The starting design is a helical, 91-residue minibinder against a Lon N-terminal domain-containing protein from Bacillaceae.

Target sequence: MADEIKKNVPLLPLRGLLVYPTMVLHLDVGREKSVQALEQAMMNDHMIFLATQREISIDEPGEEEIFKVGTYTKIKQMLKLPNGTIRVLVEGLNRAQIESYVELEDYTSVDIKELAEEELKDAEAEALMRTLLDHFDQYIKISKKSQLKHMQR

Starting binder: MSEEEKEIAKKFIKDIFKLDIFILKILEGEKFDEKEAIEVYLNSIKNLIENPEIIKKYIEEQGYDPEEFLKYFFVVLYAFLKTLIKYLKKR

Folding the sequences together gives this model.
Amino acid sequence: MADEIKKNVPLLPLRGLLVYPTMVLHLDVGREKSVQALEQAMMNDHMIFLATQREISIDEPGEEEIFKVGTYTKIKQMLKLPNGTIRVLVEGLNRAQIESYVELEDYTSVDIKELAEEELKDAEAEALMRTLLDHFDQYIKISKKSQLKHMQR
Amino acid sequence: MSEEEKEIAKKFIKDIFKLDIFILKILEGEKFDEKEAIEVYLNSIKNLIENPEIIKKYIEEQGYDPEEFLKYFFVVLYAFLKTLIKYLKKR
């Protein structure tokens, strides 16, 4: 599974956003090449590769302006809005690395290799989560105290 | 929202995307500023704790669900720590 190359996956570059495995979120997609990539994915197997741009401001990123690591992603729902924008619900499945790019007339296609994730042991993951939650609990208490002070001013 | 309040919320969002970039650089084996990465992580938490209503209001004004975005933020924080810890262990 992690060593298998998946071929001809449509590429959707994201402006500064990284989609994580298991994550489900909505995206609004307006760039023409990205819309075409989504439509191509829906016509095939509903799979798309989400990869993050190195610079938010680039309208037509080339392969050197896109990080090679991204997320093999399933399109769960797709809605065309009246203005041509697509609202899509996606689920990130696995991290993968781009092995090659193919520029097509209307969109970019990629071949990807899924990455094996090193899993934290349950104890390590629990300890990390407890540390993060303790930090947020402490900071939330400080934040509420600070907010009350600000409002009383 | 005042311009000062907007800048606070913009900084929060920018820092989250910086965390995404640090994660990607680690995964691709690129050089990155380790001190800056830790500072961005801590500052993003501090900013949310100190300015939660400003940040939520700004996100809502941009047409997004603040709860969905904050959920994304927590995923990024967890992923950043996991990725950084693995990196430091192998270094």

All structures and binding changes here are computed predictions, not observations.

Binder helix 1 lies against target Leu18, Tyr20, Phe67 and Val69. Helix 4 also meets Tyr20 and, with helix 2, covers a helical target surface around Phe136. Each design edits the baseline, the best binder so far.

## Design 1

Does changing lysine 86 to leucine weaken or strengthen the predicted association?

Result: It strengthens it, and this becomes the baseline. Lysine's hydrogen bond to the target's Glu118 backbone gives way to leucine packing against Glu118 and Leu120, suggesting that nonpolar contact suits this loop.

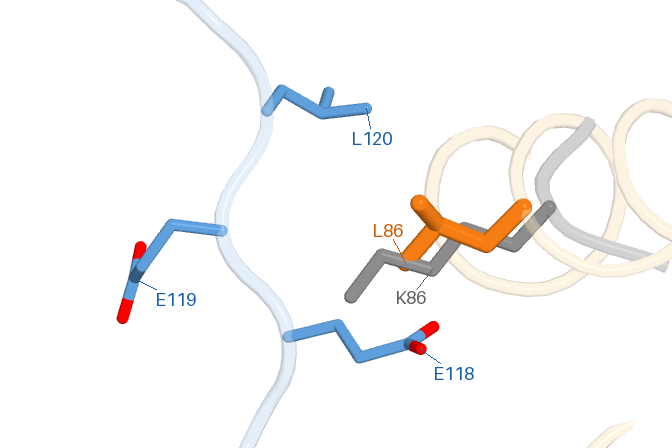
Lysine 86 (gray) to leucine (orange), with target Glu118, Glu119 and Leu120 (blue). In every panel, a dashed line is a polar contact in that particular model; a bond that most other predictions lack is treated as absent in the text.

## Design 2

Are phenylalanine 17 to tyrosine, proline 52 to aspartate, phenylalanine 73 to tyrosine and alanine 79 to glutamine together favourable or unfavourable?

Result: Neither; predicted binding looks unchanged, and the baseline stays. Binder Tyr17, Asp52 and Gln79 gain hydrogen bonds to the target's Gln53 backbone, Tyr139 and Arg95, respectively. Lost packing on target Tyr20 and Leu132 may offset them.

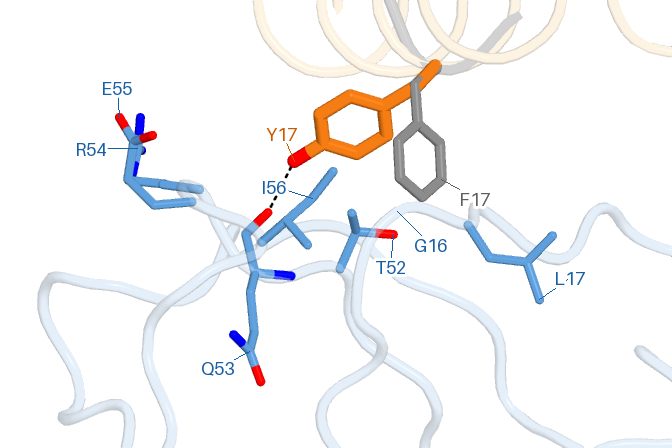
Phenylalanine 17 to tyrosine, with target Gly16, Gln53 and Ile56.

## Design 3

Assume phenylalanine 73 to proline, tyrosine 78 to asparagine, leucine 81 to arginine and lysine 82 to arginine. Is binding predicted to drop?

Result: Yes, sharply. The binder shifts, position 78 leaves target Leu128 and Met129, and position 81 trades Leu128 and Leu132 for Met129. Polar residues probably suit this greasy patch poorly, and proline may distort helix 4.

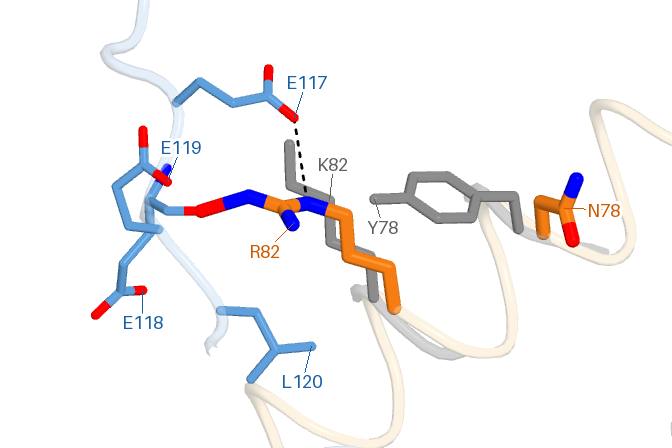
Lysine 82 to arginine and tyrosine 78 to asparagine, with the old binder overlaid on the new pose near target Glu117 to Leu120.

## Design 4

Does proline 52 to isoleucine weaken or strengthen the modelled association?

Result: It does neither, so proline stays. Neither side chain holds a lasting target contact from this helix 3 position.

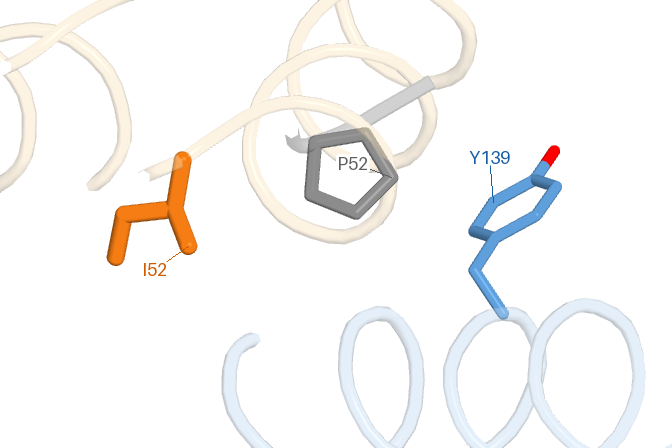
Proline 52 to isoleucine, with target Tyr139.

## Design 5

Is combining leucine 24 to serine, leucine 27 to methionine, glutamate 68 to serine and phenylalanine 74 to valine favourable or unfavourable?

Result: Strongly unfavourable for predicted binding. Binder Leu24 nestles among target Leu18, Thr52, Phe67 and Val69, whereas serine reaches only Phe67. Position 74 loses target Met129 and Leu132, and the binder shifts. Reduced hydrophobic packing is a likely cause.

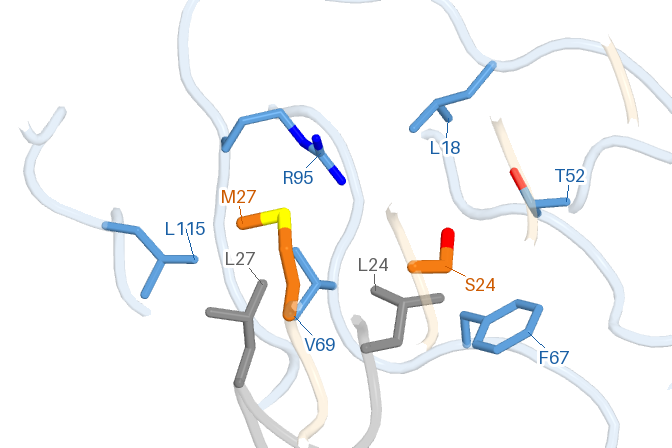
Leucine 24 to serine and leucine 27 to methionine, with target Leu18, Phe67, Val69 and Arg95.

## Design 6

With lysine 71 changed to glutamate, is binding predicted to drop?

Result: No, it stays level, and lysine remains. Neither residue steadily engages the target, which may explain why reversing the charge is tolerated.

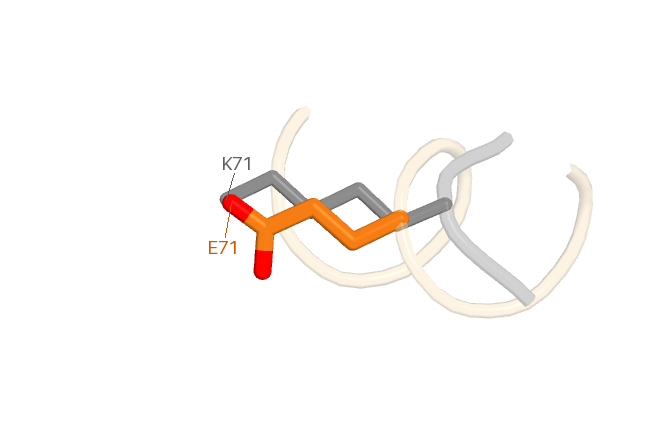
Lysine 71 to glutamate, with no target residue close enough to draw.

## Design 7

Does leucine 88 to lysine weaken or strengthen the computed association?

Result: It does neither, and the baseline stands. This position, late in helix 4, makes no persistent target contact with either side chain.

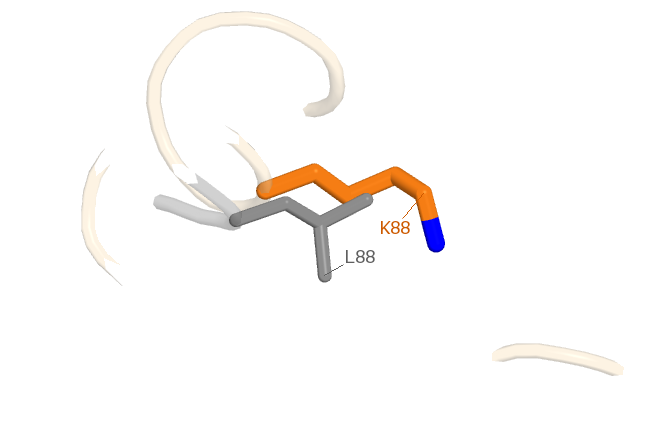
Leucine 88 to lysine, with no target residue within drawing range.

## Design 8

Are phenylalanine 17 to methionine, glutamate 28 to lysine, glutamate 68 to glutamine and phenylalanine 73 to methionine jointly favourable or unfavourable?

Result: Highly unfavourable for predicted binding. The binder cannot be placed reliably, so its new contacts are unknown. Baseline Glu28 forms a salt bridge with target Arg54 and hydrogen bonds to the Lys68 and Val69 backbone. Lysine would plausibly disrupt these, though its effect is not isolated.

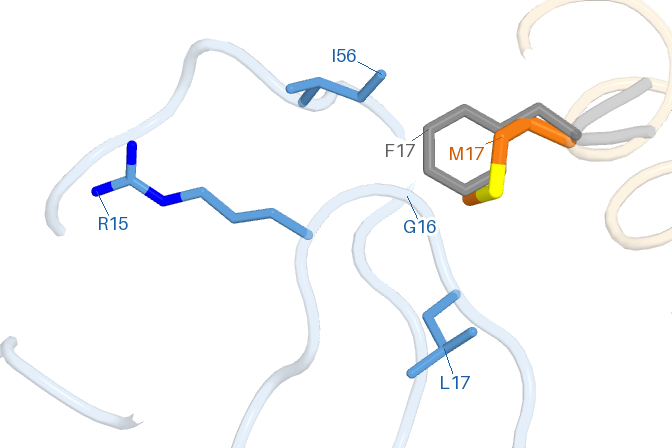
Phenylalanine 17 to methionine, overlaid on the earlier pose, with target Gly16, Leu17 and Ile56.

## Design 9

Assume isoleucine 21 to serine, isoleucine 23 to tryptophan, leucine 81 to methionine and lysine 82 to arginine. Is binding predicted to drop?

Result: Yes, steeply. Binder Ser21 only grazes target Phe67, and position 81 loses target Leu128 and Leu132. Tryptophan adds contacts with target Leu18 and Arg95, while arginine swaps Glu118 and Leu120 for a salt bridge to Glu117. These gains apparently cannot replace the lost packing.

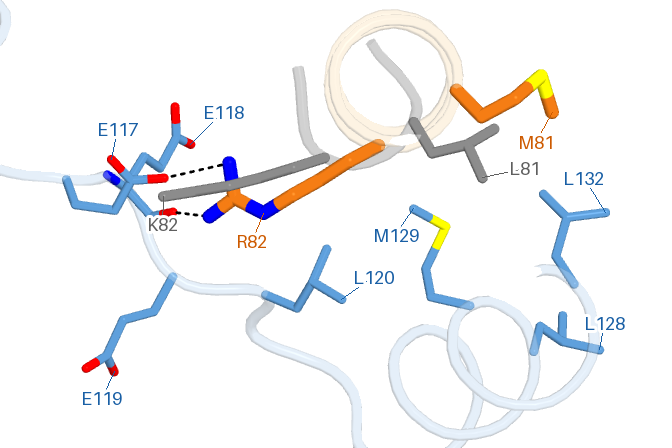
Lysine 82 to arginine and leucine 81 to methionine, with target Glu117, Leu120, Leu128 and Leu132.

## Design 10

Does phenylalanine 17 to glutamine weaken or strengthen the predicted association?

Result: It does neither, so phenylalanine stays. Glutamine keeps target Gly16 but releases Leu17 and Ile56. With other contacts rearranging, the ring seems dispensable.

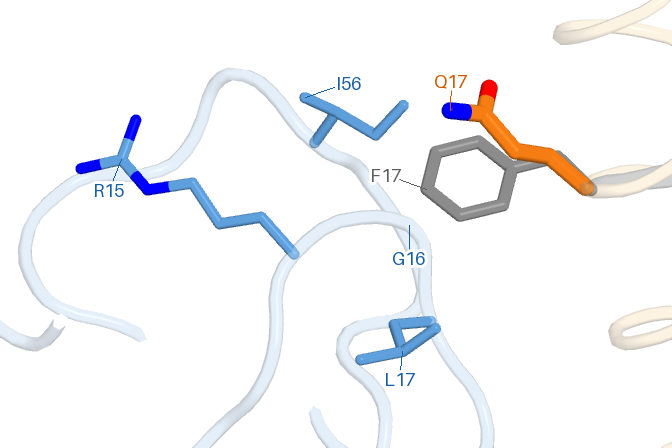
Phenylalanine 17 to glutamine, with target Gly16, Leu17 and Ile56.

## Design 11

Is combining aspartate 20 to asparagine, tyrosine 64 to phenylalanine, valine 76 to alanine and leucine 77 to phenylalanine favourable or unfavourable?

Result: Favourable for predicted binding; all four edits join the baseline. In a shifted pose, binder Asn20 adds a hydrogen bond to the target's Gly16 backbone. Binder Phe64 settles against target His26, Asp28 and Arg87, where tyrosine had no stable contact. Position 76 keeps target Tyr20, and position 77 keeps Phe136 but loses Leu132. Wider coverage of the target's strands may help, but no single edit can be credited.

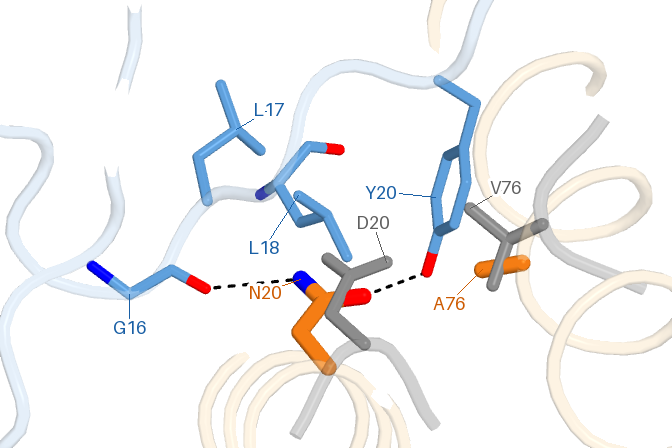
Aspartate 20 to asparagine and valine 76 to alanine, with target Gly16, Leu18 and Tyr20.

## Design 12

Assume phenylalanine 17 to glutamine, phenylalanine 74 to alanine, alanine 79 to glutamate and isoleucine 85 to threonine. Is binding predicted to drop?

Result: No, it stays level, and the baseline holds. Position 74 gives up target Phe136, Tyr139 and Ile140, and position 85 leaves Leu120. A new salt bridge from binder Glu79 to target Arg95 may compensate.

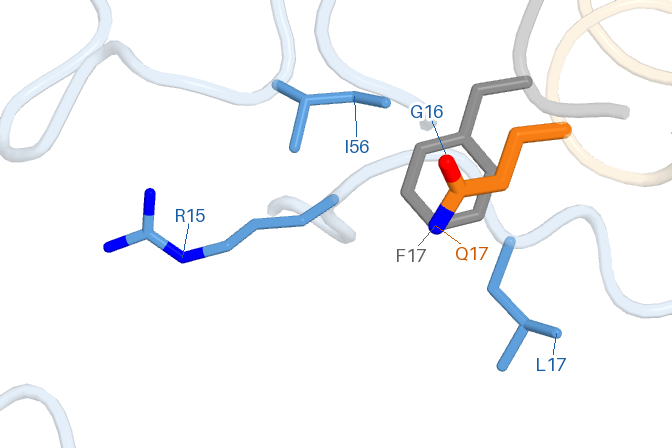
Phenylalanine 17 to glutamine, with target Arg15, Gly16, Leu17 and Ile56.

## Design 13

Does tyrosine 72 to phenylalanine weaken or strengthen the modelled association?

Result: It weakens it. Removing the hydroxyl costs a hydrogen bond to the target's Leu18 backbone, and the ring trades Leu18 and Tyr20 for Leu25. Binder Asn20 and Ile23 also lose contacts with target Tyr20, suggesting that the hydroxyl anchors this region.

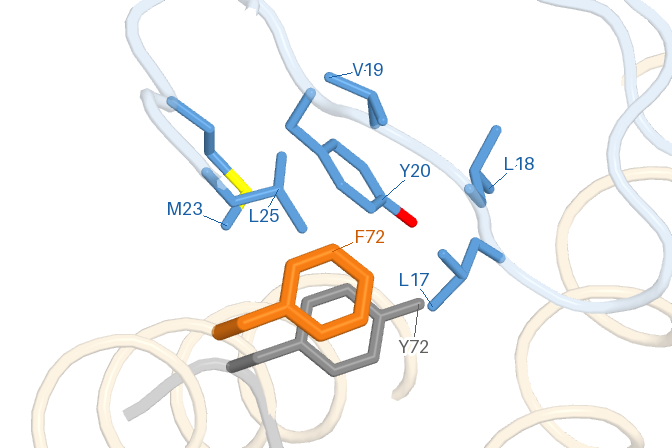
Tyrosine 72 to phenylalanine, with target Leu18, Tyr20, Met23 and Leu25.

## Design 14

Is glutamate 67 to glutamine favourable or unfavourable for binding?

Result: Neither; it is predicted to be neutral and is not kept. Glutamate rests against target Lys144 and glutamine does not, so that contact seems to contribute little.

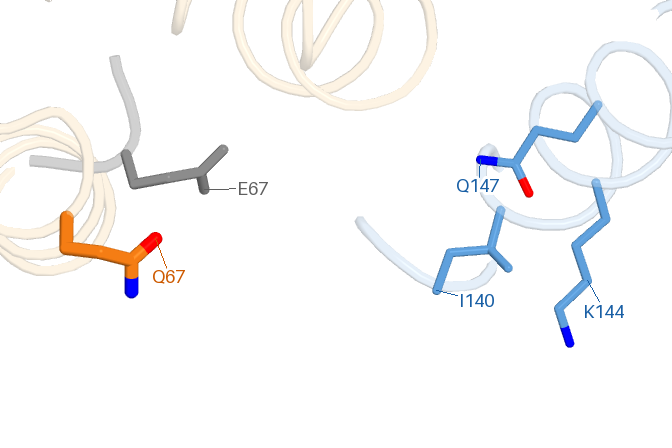
Glutamate 67 to glutamine, with target Ile140, Lys144 and Gln147.

## Design 15

Assume phenylalanine 17 to isoleucine, glutamate 67 to aspartate, glutamate 68 to aspartate and phenylalanine 74 to threonine. Is binding predicted to drop?

Result: Yes, it drops. Isoleucine loses target Leu17, and the other three positions disengage. Other replacements at 17, 67 and 74 are tolerated, which tentatively points to position 68, where aspartate may be too short to keep glutamate's hydrogen bonds to target His26.

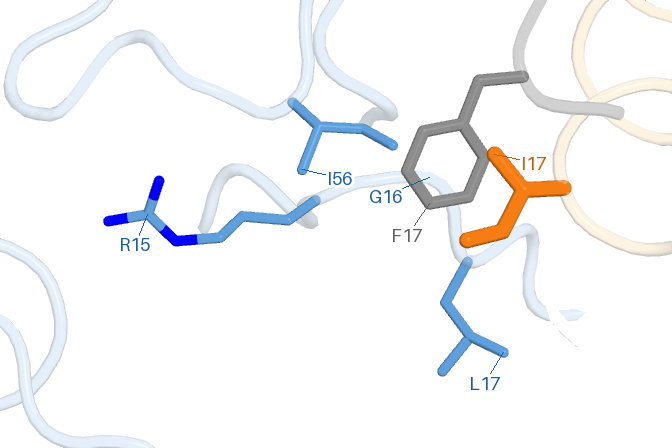
Phenylalanine 17 to isoleucine, with target Gly16, Leu17 and Ile56.

## Design 16

Does glutamate 67 to serine weaken or strengthen the computed association?

Result: It does neither, so glutamate stays. Serine loses the contact with target Lys144, again at no apparent cost.

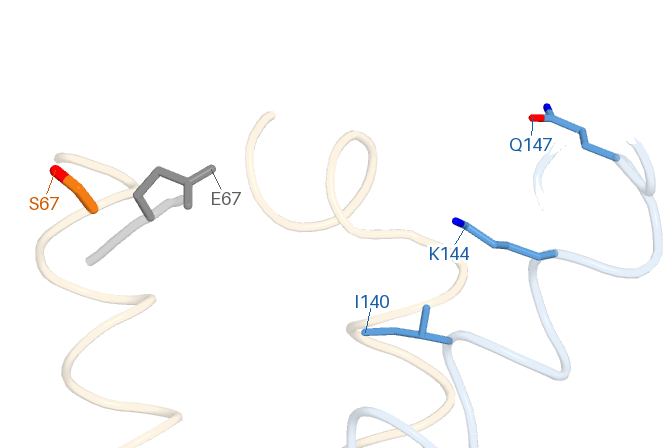
Glutamate 67 to serine, with target Ile140, Lys144 and Gln147.

## What the predictions favour

Design 11, which carries Leu86 from Design 1, is the best overall and is predicted to bind far better than the start.

Final binder: MSEEEKEIAKKFIKDIFKLNIFILKILEGEKFDEKEAIEVYLNSIKNLIENPEIIKKYIEEQGFDPEEFLKYFFVAFYAFLKTLILYLKKR

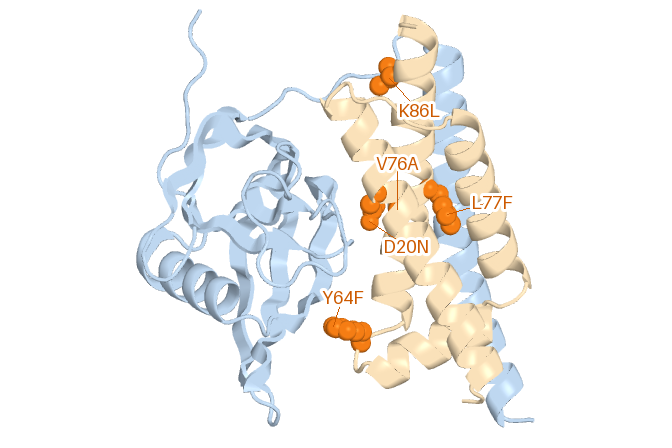
The final complex, with the target pale blue, the binder pale orange and side chains changed from the start as orange spheres.

Single edits give the firmest guidance. The predictions favour tyrosine at binder position 72, bonded to the target's Leu18 backbone, and leucine at 86, against target Leu120.

Grouped edits suggest keeping hydrophobic Ile21 and Leu24 against target Phe67, Tyr78 and Leu81 near target Met129, acidic Glu28 beside target Arg54, and Glu68 within reach of target His26. Binder Asn20, Phe64, Ala76 and Phe77 are favoured as a set, while positions 17, 52, 67, 71 and 88 tolerate the single edits tried.

The predictions argue against removing the binder's Tyr72 hydroxyl and, less certainly, against putting polar residues at its main hydrophobic contacts, reversing the charge at 28 or placing proline within helix 4.